The target is a YCII-related domain-containing protein from Chitinibacteraceae.

Target sequence: MRYIVRFHDRPDTAALRHEVLAAHLAWLEQHRDQVLVAGSLWPEAAERAEGGLWIVEADSEAAIRDWMQTDPFWTCGLRASVEIFRWRKAFPERNVAV

Starting antibody Fv, numbered sequentially along each chain: VH: EVQLQESGPSLVKPSQTLSLTCSVTGDSVTGGSISWIRKFPGNKLEYMGYILYEGGKEYHPSLKSRISITRDTSKNQHYLQLSSVTTEDTATYYCANVLTGYWGEGTLVTVSA VL: DIVLTQSPATLSVTPGDSVSLSCRASQSIRKNLHWYQQKSHESPRLLIKYATTLESGIPSRFSGSGSGTDFTLSINSVETEDFGMYFCQQRFSDLYTFGGGTKLEIK

Predicted structure:
């Protein structure tokens, strides 16, 4: 089942994010079968990321909440909150490289 | 293994600019992200700022008007400049690797007339 | 500013004693609290990261606990090599801060 996972980051965390980024990217690679797409969210005028967005394949929201807690971005305290939604394509036959 | 070594003058006069170099040596050249910390007499530690491998910088707000952190990637060197020093800037100055948390040996800088 | 208050300022012990060092934060920093050791004429050495995670190469007699505002570094059976200064540090917000330190000295 496909999900969107949206993270909101705490303010004033640029140095923390930099410190942990390599560990986070390694964690994402280890979980690439679940986290199919991952990216940072930048408000239009922002000079730094303020969150993240994943497209996830998982059995349930509860499963996502369980295994995402080992993500270095979560364990270091960067993320203030998370929202998880089931997600479906409007056009199921379209495949787009992201 | 990555090693860090601070160097520069041990004595600086008030109102001058303190200039220090952090040399990065060892097995890895990926240690391009460096922070600067100082330890005052009496063991108080103060974080001064950082420069990241892609060039991003942030400074402690109390130092922002007087501090500059730069680097020369061809020499694997990072530089600290602190302008308009006073005797209150007397401290042992350290550089540290942002990613590994390893610190250099430190260098004592005395600001005295 | 996130203020870290360490106590006691000095702790005098005999080798073989077990001790606990305290660090309190002025606001919740979740688990983003790190412990360093600094021996005389040496640079600081990271002991514990994220309140509880032992750094590679640090003896297992060191341990960390706590979250939020109240943190503890424990040394089970102090050895002579453990005497020196201990600092806590937070990296929860960009304005990183250190505690004032605890001196561990021989009785």
């Amino acid at each position: 089942m496909r999900y969107i996972v949206r993270f909101h980051d705490r303010p004033d965390t640029a140095a923390l994010r930099h410190e942990v980024l390599a560990a986070h990217l390694a964690w994402l690679e280890q979980h690439r079968d679940q986290v199919l797409v991952a990216g940072s969210l930048w408000p239009e005028a922002a000079e730094r990321a303020e969150g993240g967005l994943w497209i996830v394949e998982a059995d349930s929201e509860a499963a996502i909440r369980d295994w995402m807690q080992t993500d270095p971005f979560w364990t270091c305290g960067l993320r203030a909150s998370v929202e998880i939604f089931r997600w479906r394509k409007a056009f199921p036959e379209r495949n787009v490289a992201v | 293994e990555v090693q860090l070594q601070e160097s520069g003058p041990s004595l600086v006069k008030p109102s001058q600019t303190l200039s220090l170099t952090c040399s990065v040596t060892g097995d890895s050249v990926t240690g391009g992200s460096i922070s600067w910390i100082r330890k005052f007499p009496g063991n108080k530690l103060e974080y001064m700022g950082y420069i990241l491998y892609e060039g991003g910088k942030e400074y402690h707000p109390s130092l922002k008007s007087r501090i500059s952190i730069t680097r020369d990637t061809s020499k694997n060197q990072h530089y600290l400049q602190l302008s308009s020093v006073t005797t209150e800037d007397t401290a042992t100055y350290y550089c540290a690797n942002v990613l590994t948390g390893y610190w250099g040996e430190g260098t004592l800088v005395t600001v005295s007339a | 500013d996130i203020v870290l208050t360490q106590s006691p300022a000095t702790l005098s012990v005999t080798p073989g004693d077990s001790v606990s060092l305290s660090c309190r934060a002025s606001q919740s920093i979740r688990k983003n609290l790190h412990w360093y050791q600094q021996k005389s004429h040496e640079s600081p050495r990271l002991l514990i990261k994220y309140a509880t995670t032992l750094e590679s190469g640090i003896p297992s007699r060191f341990s960390g606990s706590g979250s939020g505002t109240d943190f503890t570094l424990s040394i089970n059976s102090v050895e002579t090599e453990d005497f020196g200064m201990y600092f806590c540090q937070q990296r929860f917000s960009d304005l990183y801060t250190f505690g004032g330190g605890t001196k561990l000295e021989i009785k």

All structures and binding outcomes here were predicted by computer, and none was measured.

## Design 1

VL Asn32 to Val was predicted to make the binder stick to the target more tightly. The starting design had no reliable bound position, whereas Val32, in CDR-L1, rested against target Leu16 and Cys76. A small hydrophobic side chain probably suited these nonpolar neighbours better than an amide. This became the running best.

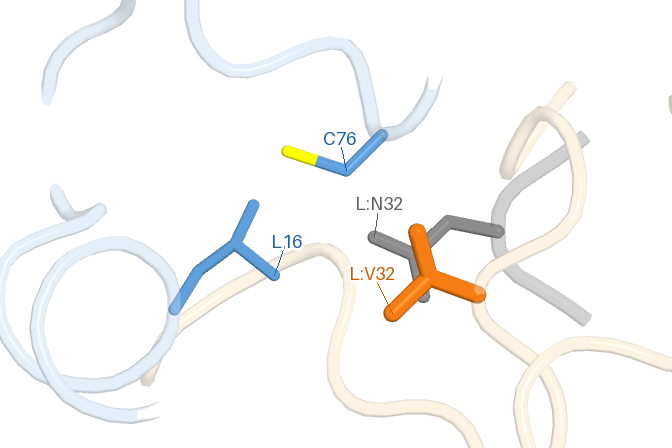
VL Asn32 to Val beside target Leu16 and Cys76, with the old side chain gray, the new one orange and target residues blue. In every panel, a dashed line is a polar contact in that particular model; a bond that most other predictions lack is treated as absent in the text.

## Design 2

The VH Gly56 to Leu variant outperformed the running best in predicted binding. Glycine at this CDR-H2 position had made no consistent contact, while leucine reached target Arg48, plausibly using the nonpolar stretch of the arginine side chain. The substitution was carried forward.

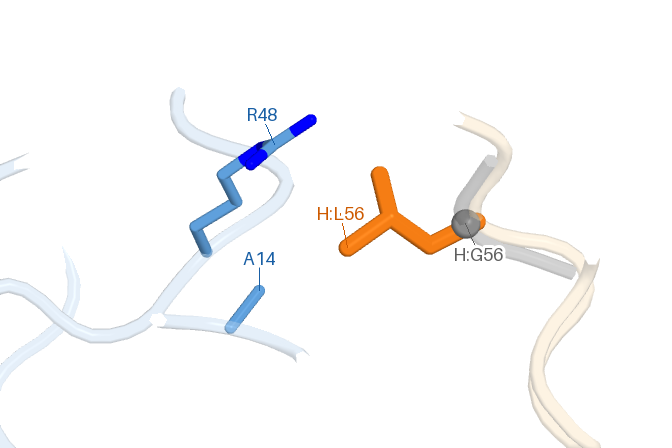
VH Gly56 to Leu, with target Ala14 and Arg48.

## Design 3

VH Lys57 to Leu produced predicted binding about equal to that of the running best. Both side chains only grazed target Arg48, so the CDR-H2 lysine seemed to have little to lose or gain. Lys57 stayed.

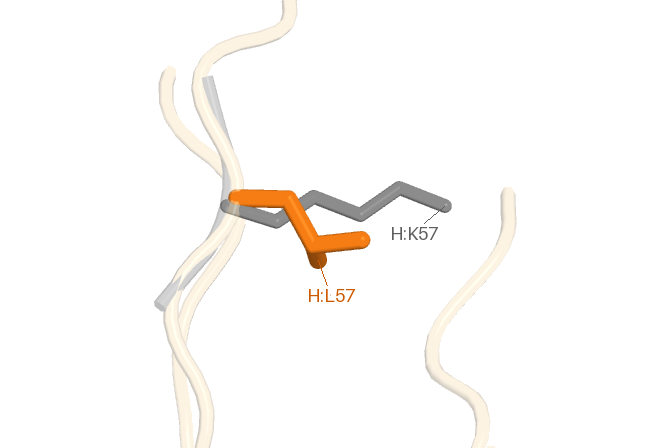
VH Lys57 to Leu, with no target residue near enough to draw.

## Design 4

With VH Leu56 to Ile and VL Ser93 to Arg, modelled binding dropped. Ile56 kept the contact with target Arg48 and added target Ala14. In CDR-L3, Ser93 had brushed target Asp12, but Arg93 put a positive charge near target Arg10. VL Val32 also lost target Leu16, and VL Phe92 lost target Gly77. Repulsion was a plausible cause, though this design alone could not separate the substitutions. Neither was kept.

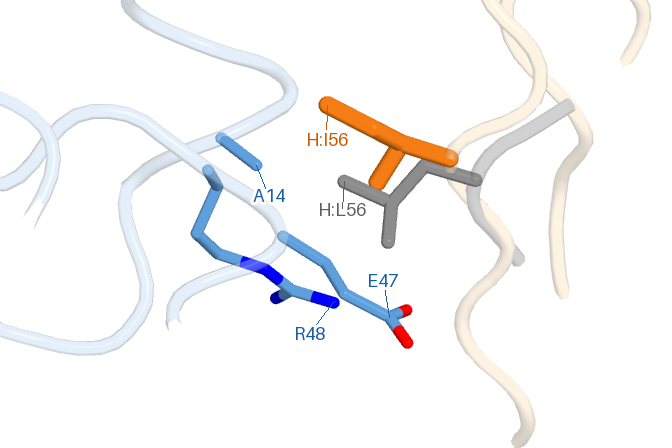
VH Leu56 to Ile, with target Ala14, Glu47 and Arg48.

## Design 5

Modelling VH Lys57 to Tyr suggested essentially unchanged binding. A glancing contact with target Arg48 became a hydrogen bond involving the backbone, without evident benefit. Lysine, leucine and tyrosine had all fared alike here, and the running best stood.

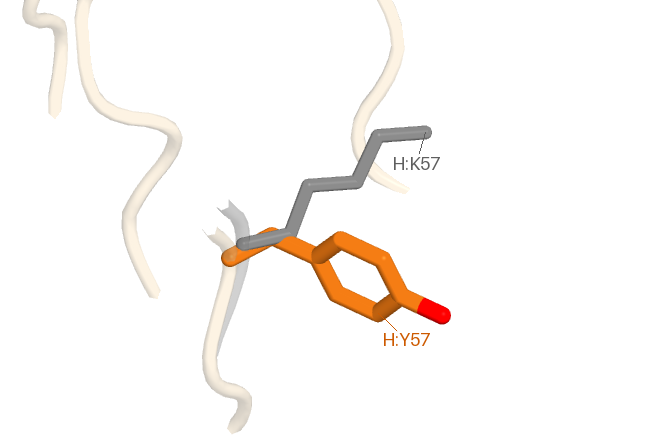
VH Lys57 to Tyr, with no target residue within drawing range.

## Design 6

VL Phe92 to Lys made the binder stick far less tightly in the prediction. Phe92, in CDR-L3, had lain against target Arg10 and Gly77 and made a backbone hydrogen bond to that arginine. With lysine, the binder could no longer be placed reliably. Losing the ring and bringing a positive charge toward target Arg10 may both have hurt. Phe92 was retained.

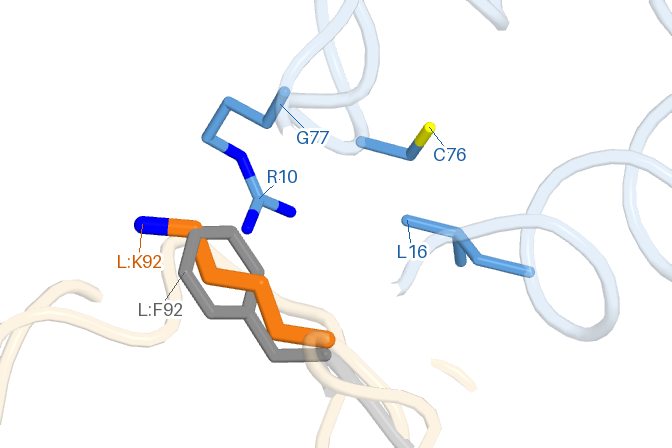
VL Phe92 to Lys, with target Arg10, Leu16, Cys76 and Gly77.

## Design 7

The VL Arg91 to Phe variant fell far below the running best in computed binding. This CDR-L3 arginine had formed a salt bridge with target Glu19, whereas phenylalanine leaned on target Leu16.

The VH contacts shifted too. VH Ser33 lost its hydrogen bond and packing with target His18, and VH Val98 lost target Glu19. New hydrogen bonds to target His18 from the VH Gly31 backbone and VH Glu54 did not compensate, nor did VH Leu52 meeting target Ala15. The salt bridge appeared to help align the interface, and Arg91 stayed.

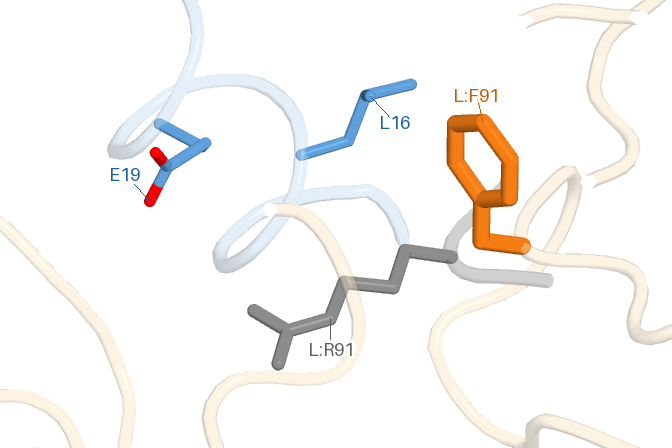
VL Arg91 to Phe, with target Leu16 and Glu19.

## Design 8

VH Leu56 to Ile, this time alone, gave predicted binding equivalent to the running best. Either branched hydrophobic side chain sat against target Arg48. That pointed to VL Ser93 to Arg as the likelier problem in design 4. Leu56 was kept.

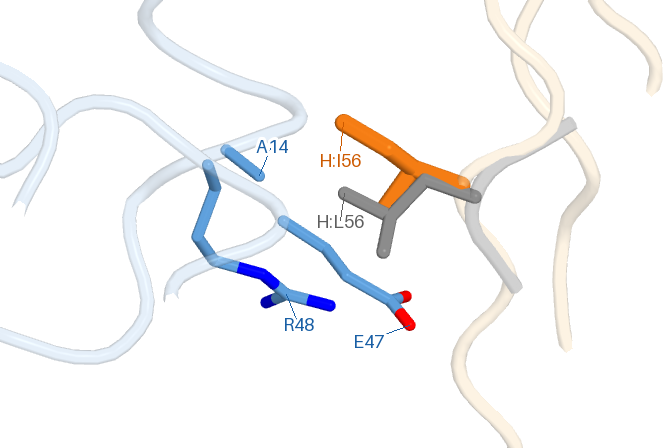
VH Leu56 to Ile, with target Ala14, Glu47 and Arg48.

## Design 9

When VL Tyr96 to Met was tried, modelled binding rose. The CDR-L3 tyrosine had packed against target Ala15 and hydrogen-bonded to target Glu19, while methionine made only faint contact with either. VL Arg91, however, now packed against target Glu19 as well as pairing with its charge. Removing the ring may have let the arginine settle, although the contacts did not fully explain the gain. This became the running best.

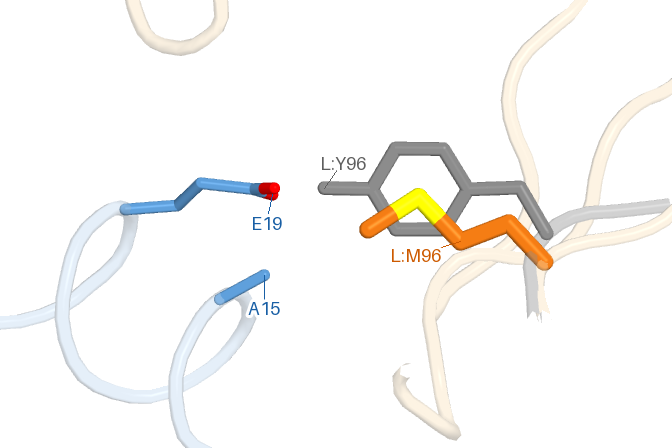
VL Tyr96 to Met, with target Ala15 and Glu19.

## Design 10

Modelling VL Arg30 to Phe together with VL Leu95 to Asn suggested better binding. In CDR-L1, Phe30 gave up the arginine's hydrogen bond to the target Trp74 backbone but still covered target Cys76 and Gly77. Neighbouring VL Lys31 gained a hydrogen bond and packing with target Thr75. Position 95, in CDR-L3, had no lasting contact before or after. A ring plausibly suited the largely nonpolar patch, but neither substitution was tested alone. Both were carried forward.

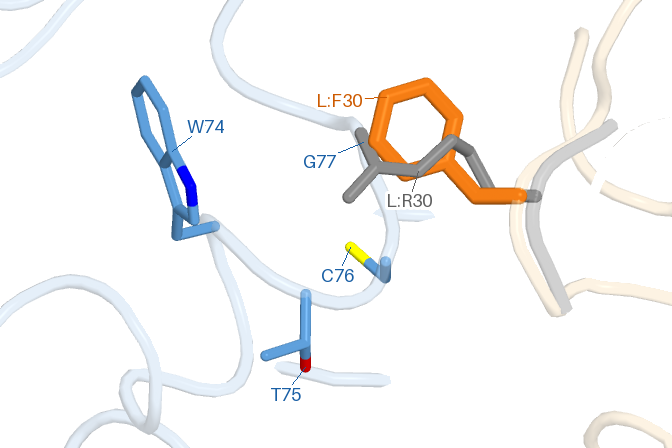
VL Arg30 to Phe, with target Trp74, Thr75, Cys76 and Gly77.

## Design 11

VH Leu99 to Lys was predicted to loosen the binder's hold. The CDR-H3 leucine had fitted against target His18 and Glu19. Lysine merely skimmed the histidine and formed no salt bridge with the glutamate, suggesting that nonpolar packing served this spot better than added charge. Leu99 remained.

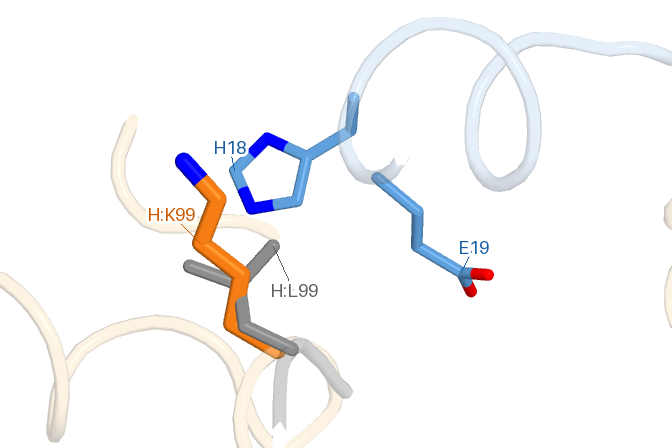
VH Leu99 to Lys, with target His18 and Glu19.

## Design 12

The VH Gly32 to Asn variant paralleled the running best in predicted binding. Neither residue at this CDR-H1 position touched the target consistently. VL Lys31 lost its hydrogen bond and packing with target Thr75 at no clear cost, so those contacts may have been dispensable. The substitution was not adopted.

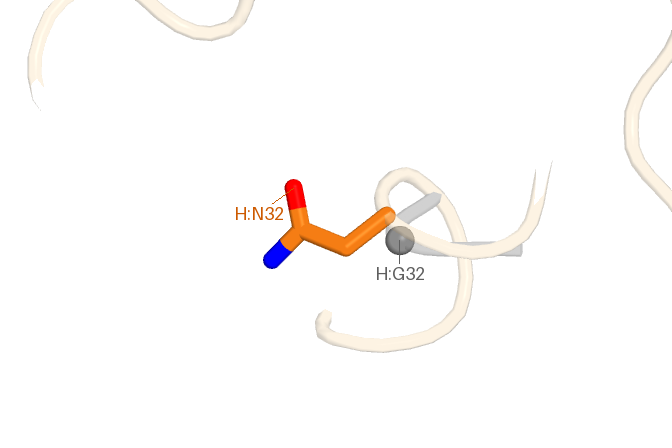
VH Gly32 to Asn, with no target residue close enough to show.

## Design 13

VH Leu52 to Glu with VL Arg91 to Lys produced far looser predicted binding than the running best. Lys91 preserved both the salt bridge and the packing with target Glu19, but Glu52, in CDR-H2, abandoned the leucine's contact with target His18. VH Ser33 also stopped packing against that histidine, and VH Leu56 lost target Arg48, while VH Tyr50 gained a hydrogen bond to the target Ala15 backbone. The losses made Glu52 the stronger suspect without clearing Lys91. Both were discarded.

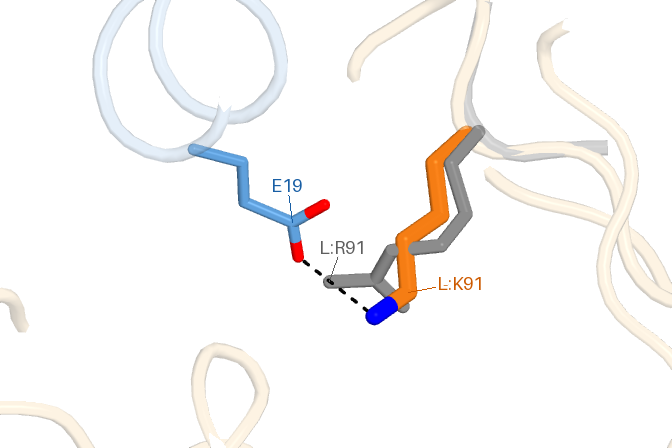
VL Arg91 to Lys, with target Glu19.

## Design 14

With VH Leu56 to Glu and VL Phe92 to Leu, computed binding fell. Glu56 made no salt bridge with target Arg48, trading the leucine's packing for a marginal contact with target Glu47. Leu92 lost the phenylalanine's hold on target Arg10 and only brushed target Asp12, Thr13, Leu16, Cys76 and Gly77.

VL Phe30 picked up target Arg10, but VL Lys31 lost target Thr75 and VL Arg91 no longer packed against target Glu19. Either substitution could have been responsible, and neither was kept.

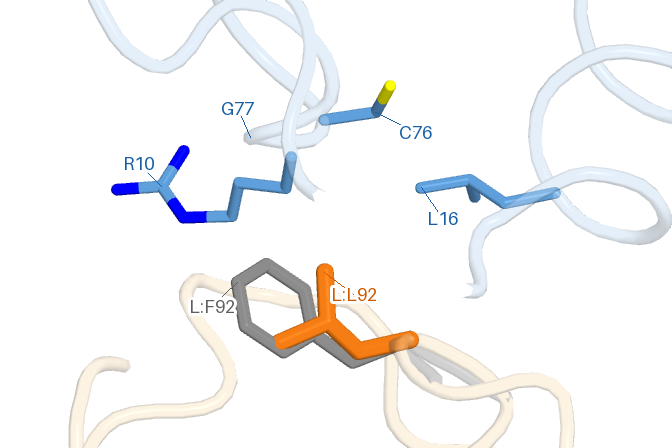
VL Phe92 to Leu, with target Arg10, Leu16, Cys76 and Gly77.

## Design 15

Modelling VH Tyr50 to Pro with VH Leu99 to Phe suggested poorer binding. Proline removed the CDR-H2 tyrosine's contact with target Ala15. Phe99 reached that alanine while keeping target His18 and Glu19, and VL Tyr50 gained packing with target Glu19. However, VH Ser33 and VH Val98 lost their packing with target His18 and Glu19, respectively. Proline may have distorted the backbone, or the larger ring may have crowded its neighbours. The running best stood.

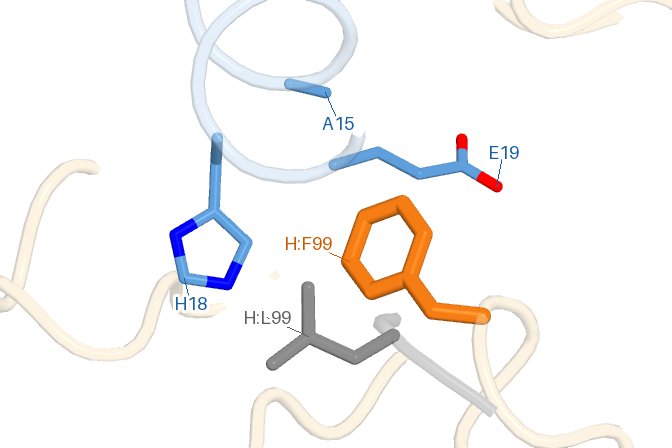
VH Leu99 to Phe, with target Ala15, His18 and Glu19.

## Design 16

VH Val98 to Ile with VL Phe92 to Asp was predicted to make the binder stick less tightly. Ile98, in CDR-H3, touched target Glu19 as valine had, although VH Leu99 lost that contact. Asp92 formed a salt bridge with target Arg10 in place of the phenylalanine's packing and backbone hydrogen bond. Losing the ring probably outweighed the charge pairing, but a cost from Ile98 could not be excluded. Neither was retained.

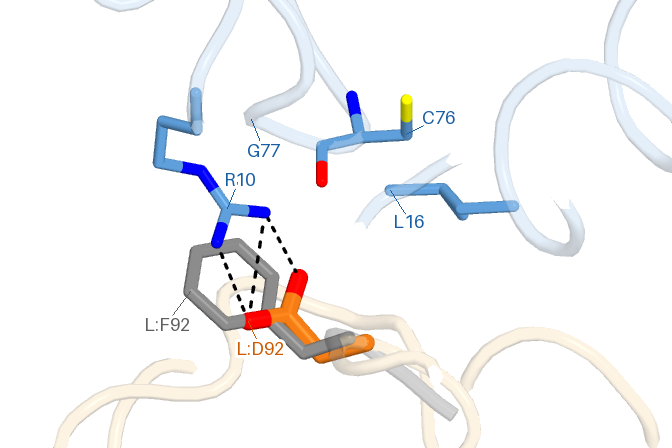
VL Phe92 to Asp, with target Arg10, Leu16, Cys76 and Gly77.

## The best design and what the predictions favor

Design 10 was the best overall, combining VH Gly56 to Leu with VL Arg30 to Phe, Asn32 to Val, Leu95 to Asn and Tyr96 to Met. Its predicted binding was far better than the starting design's, and its interface was modelled with confidence.

Final sequence: VH: EVQLQESGPSLVKPSQTLSLTCSVTGDSVTGGSISWIRKFPGNKLEYMGYILYEGLKEYHPSLKSRISITRDTSKNQHYLQLSSVTTEDTATYYCANVLTGYWGEGTLVTVSA VL: DIVLTQSPATLSVTPGDSVSLSCRASQSIFKVLHWYQQKSHESPRLLIKYATTLESGIPSRFSGSGSGTDFTLSINSVETEDFGMYFCQQRFSDNMTFGGGTKLEIK

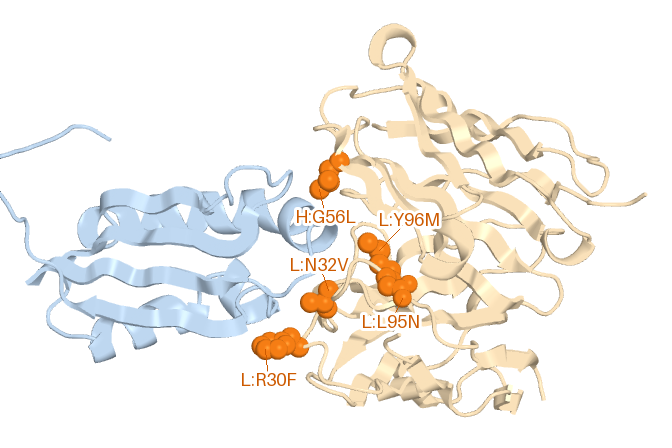
The final complex, with the target pale blue, the binder pale orange and side chains that differ from the start as orange spheres.

Around target Leu16, Cys76, Gly77 and Arg10, the predictions favored nonpolar cover: valine at VL 32, phenylalanine at VL 92 and, less certainly, at VL 30. At target Glu19 they favored a salt bridge from VL Arg91, with methionine rather than tyrosine at VL 96. VH Leu52, Val98 and Leu99 supplied hydrophobic packing along target His18 and Glu19, and target Arg48 suited leucine or isoleucine at VH 56.

Other contacts were never tested alone. VH Ser33 and VL Tyr50 hydrogen-bonded to target His18 and Glu19, respectively, and VH Tyr50 covered target Ala15. VH Glu58 and VL Asp94 formed salt bridges with target Arg48. VL Asp94 also hydrogen-bonded along the target backbone from Asp12 to Ala15, despite the like charge of target Asp12.

VH 32 and 57 offered no gain with the residues tried. The predictions argued against placing positive charge near target Arg10, removing the charge at VL 91, giving up the ring at VL 92, or replacing the interface leucines with charged residues, even where an opposite charge lay nearby.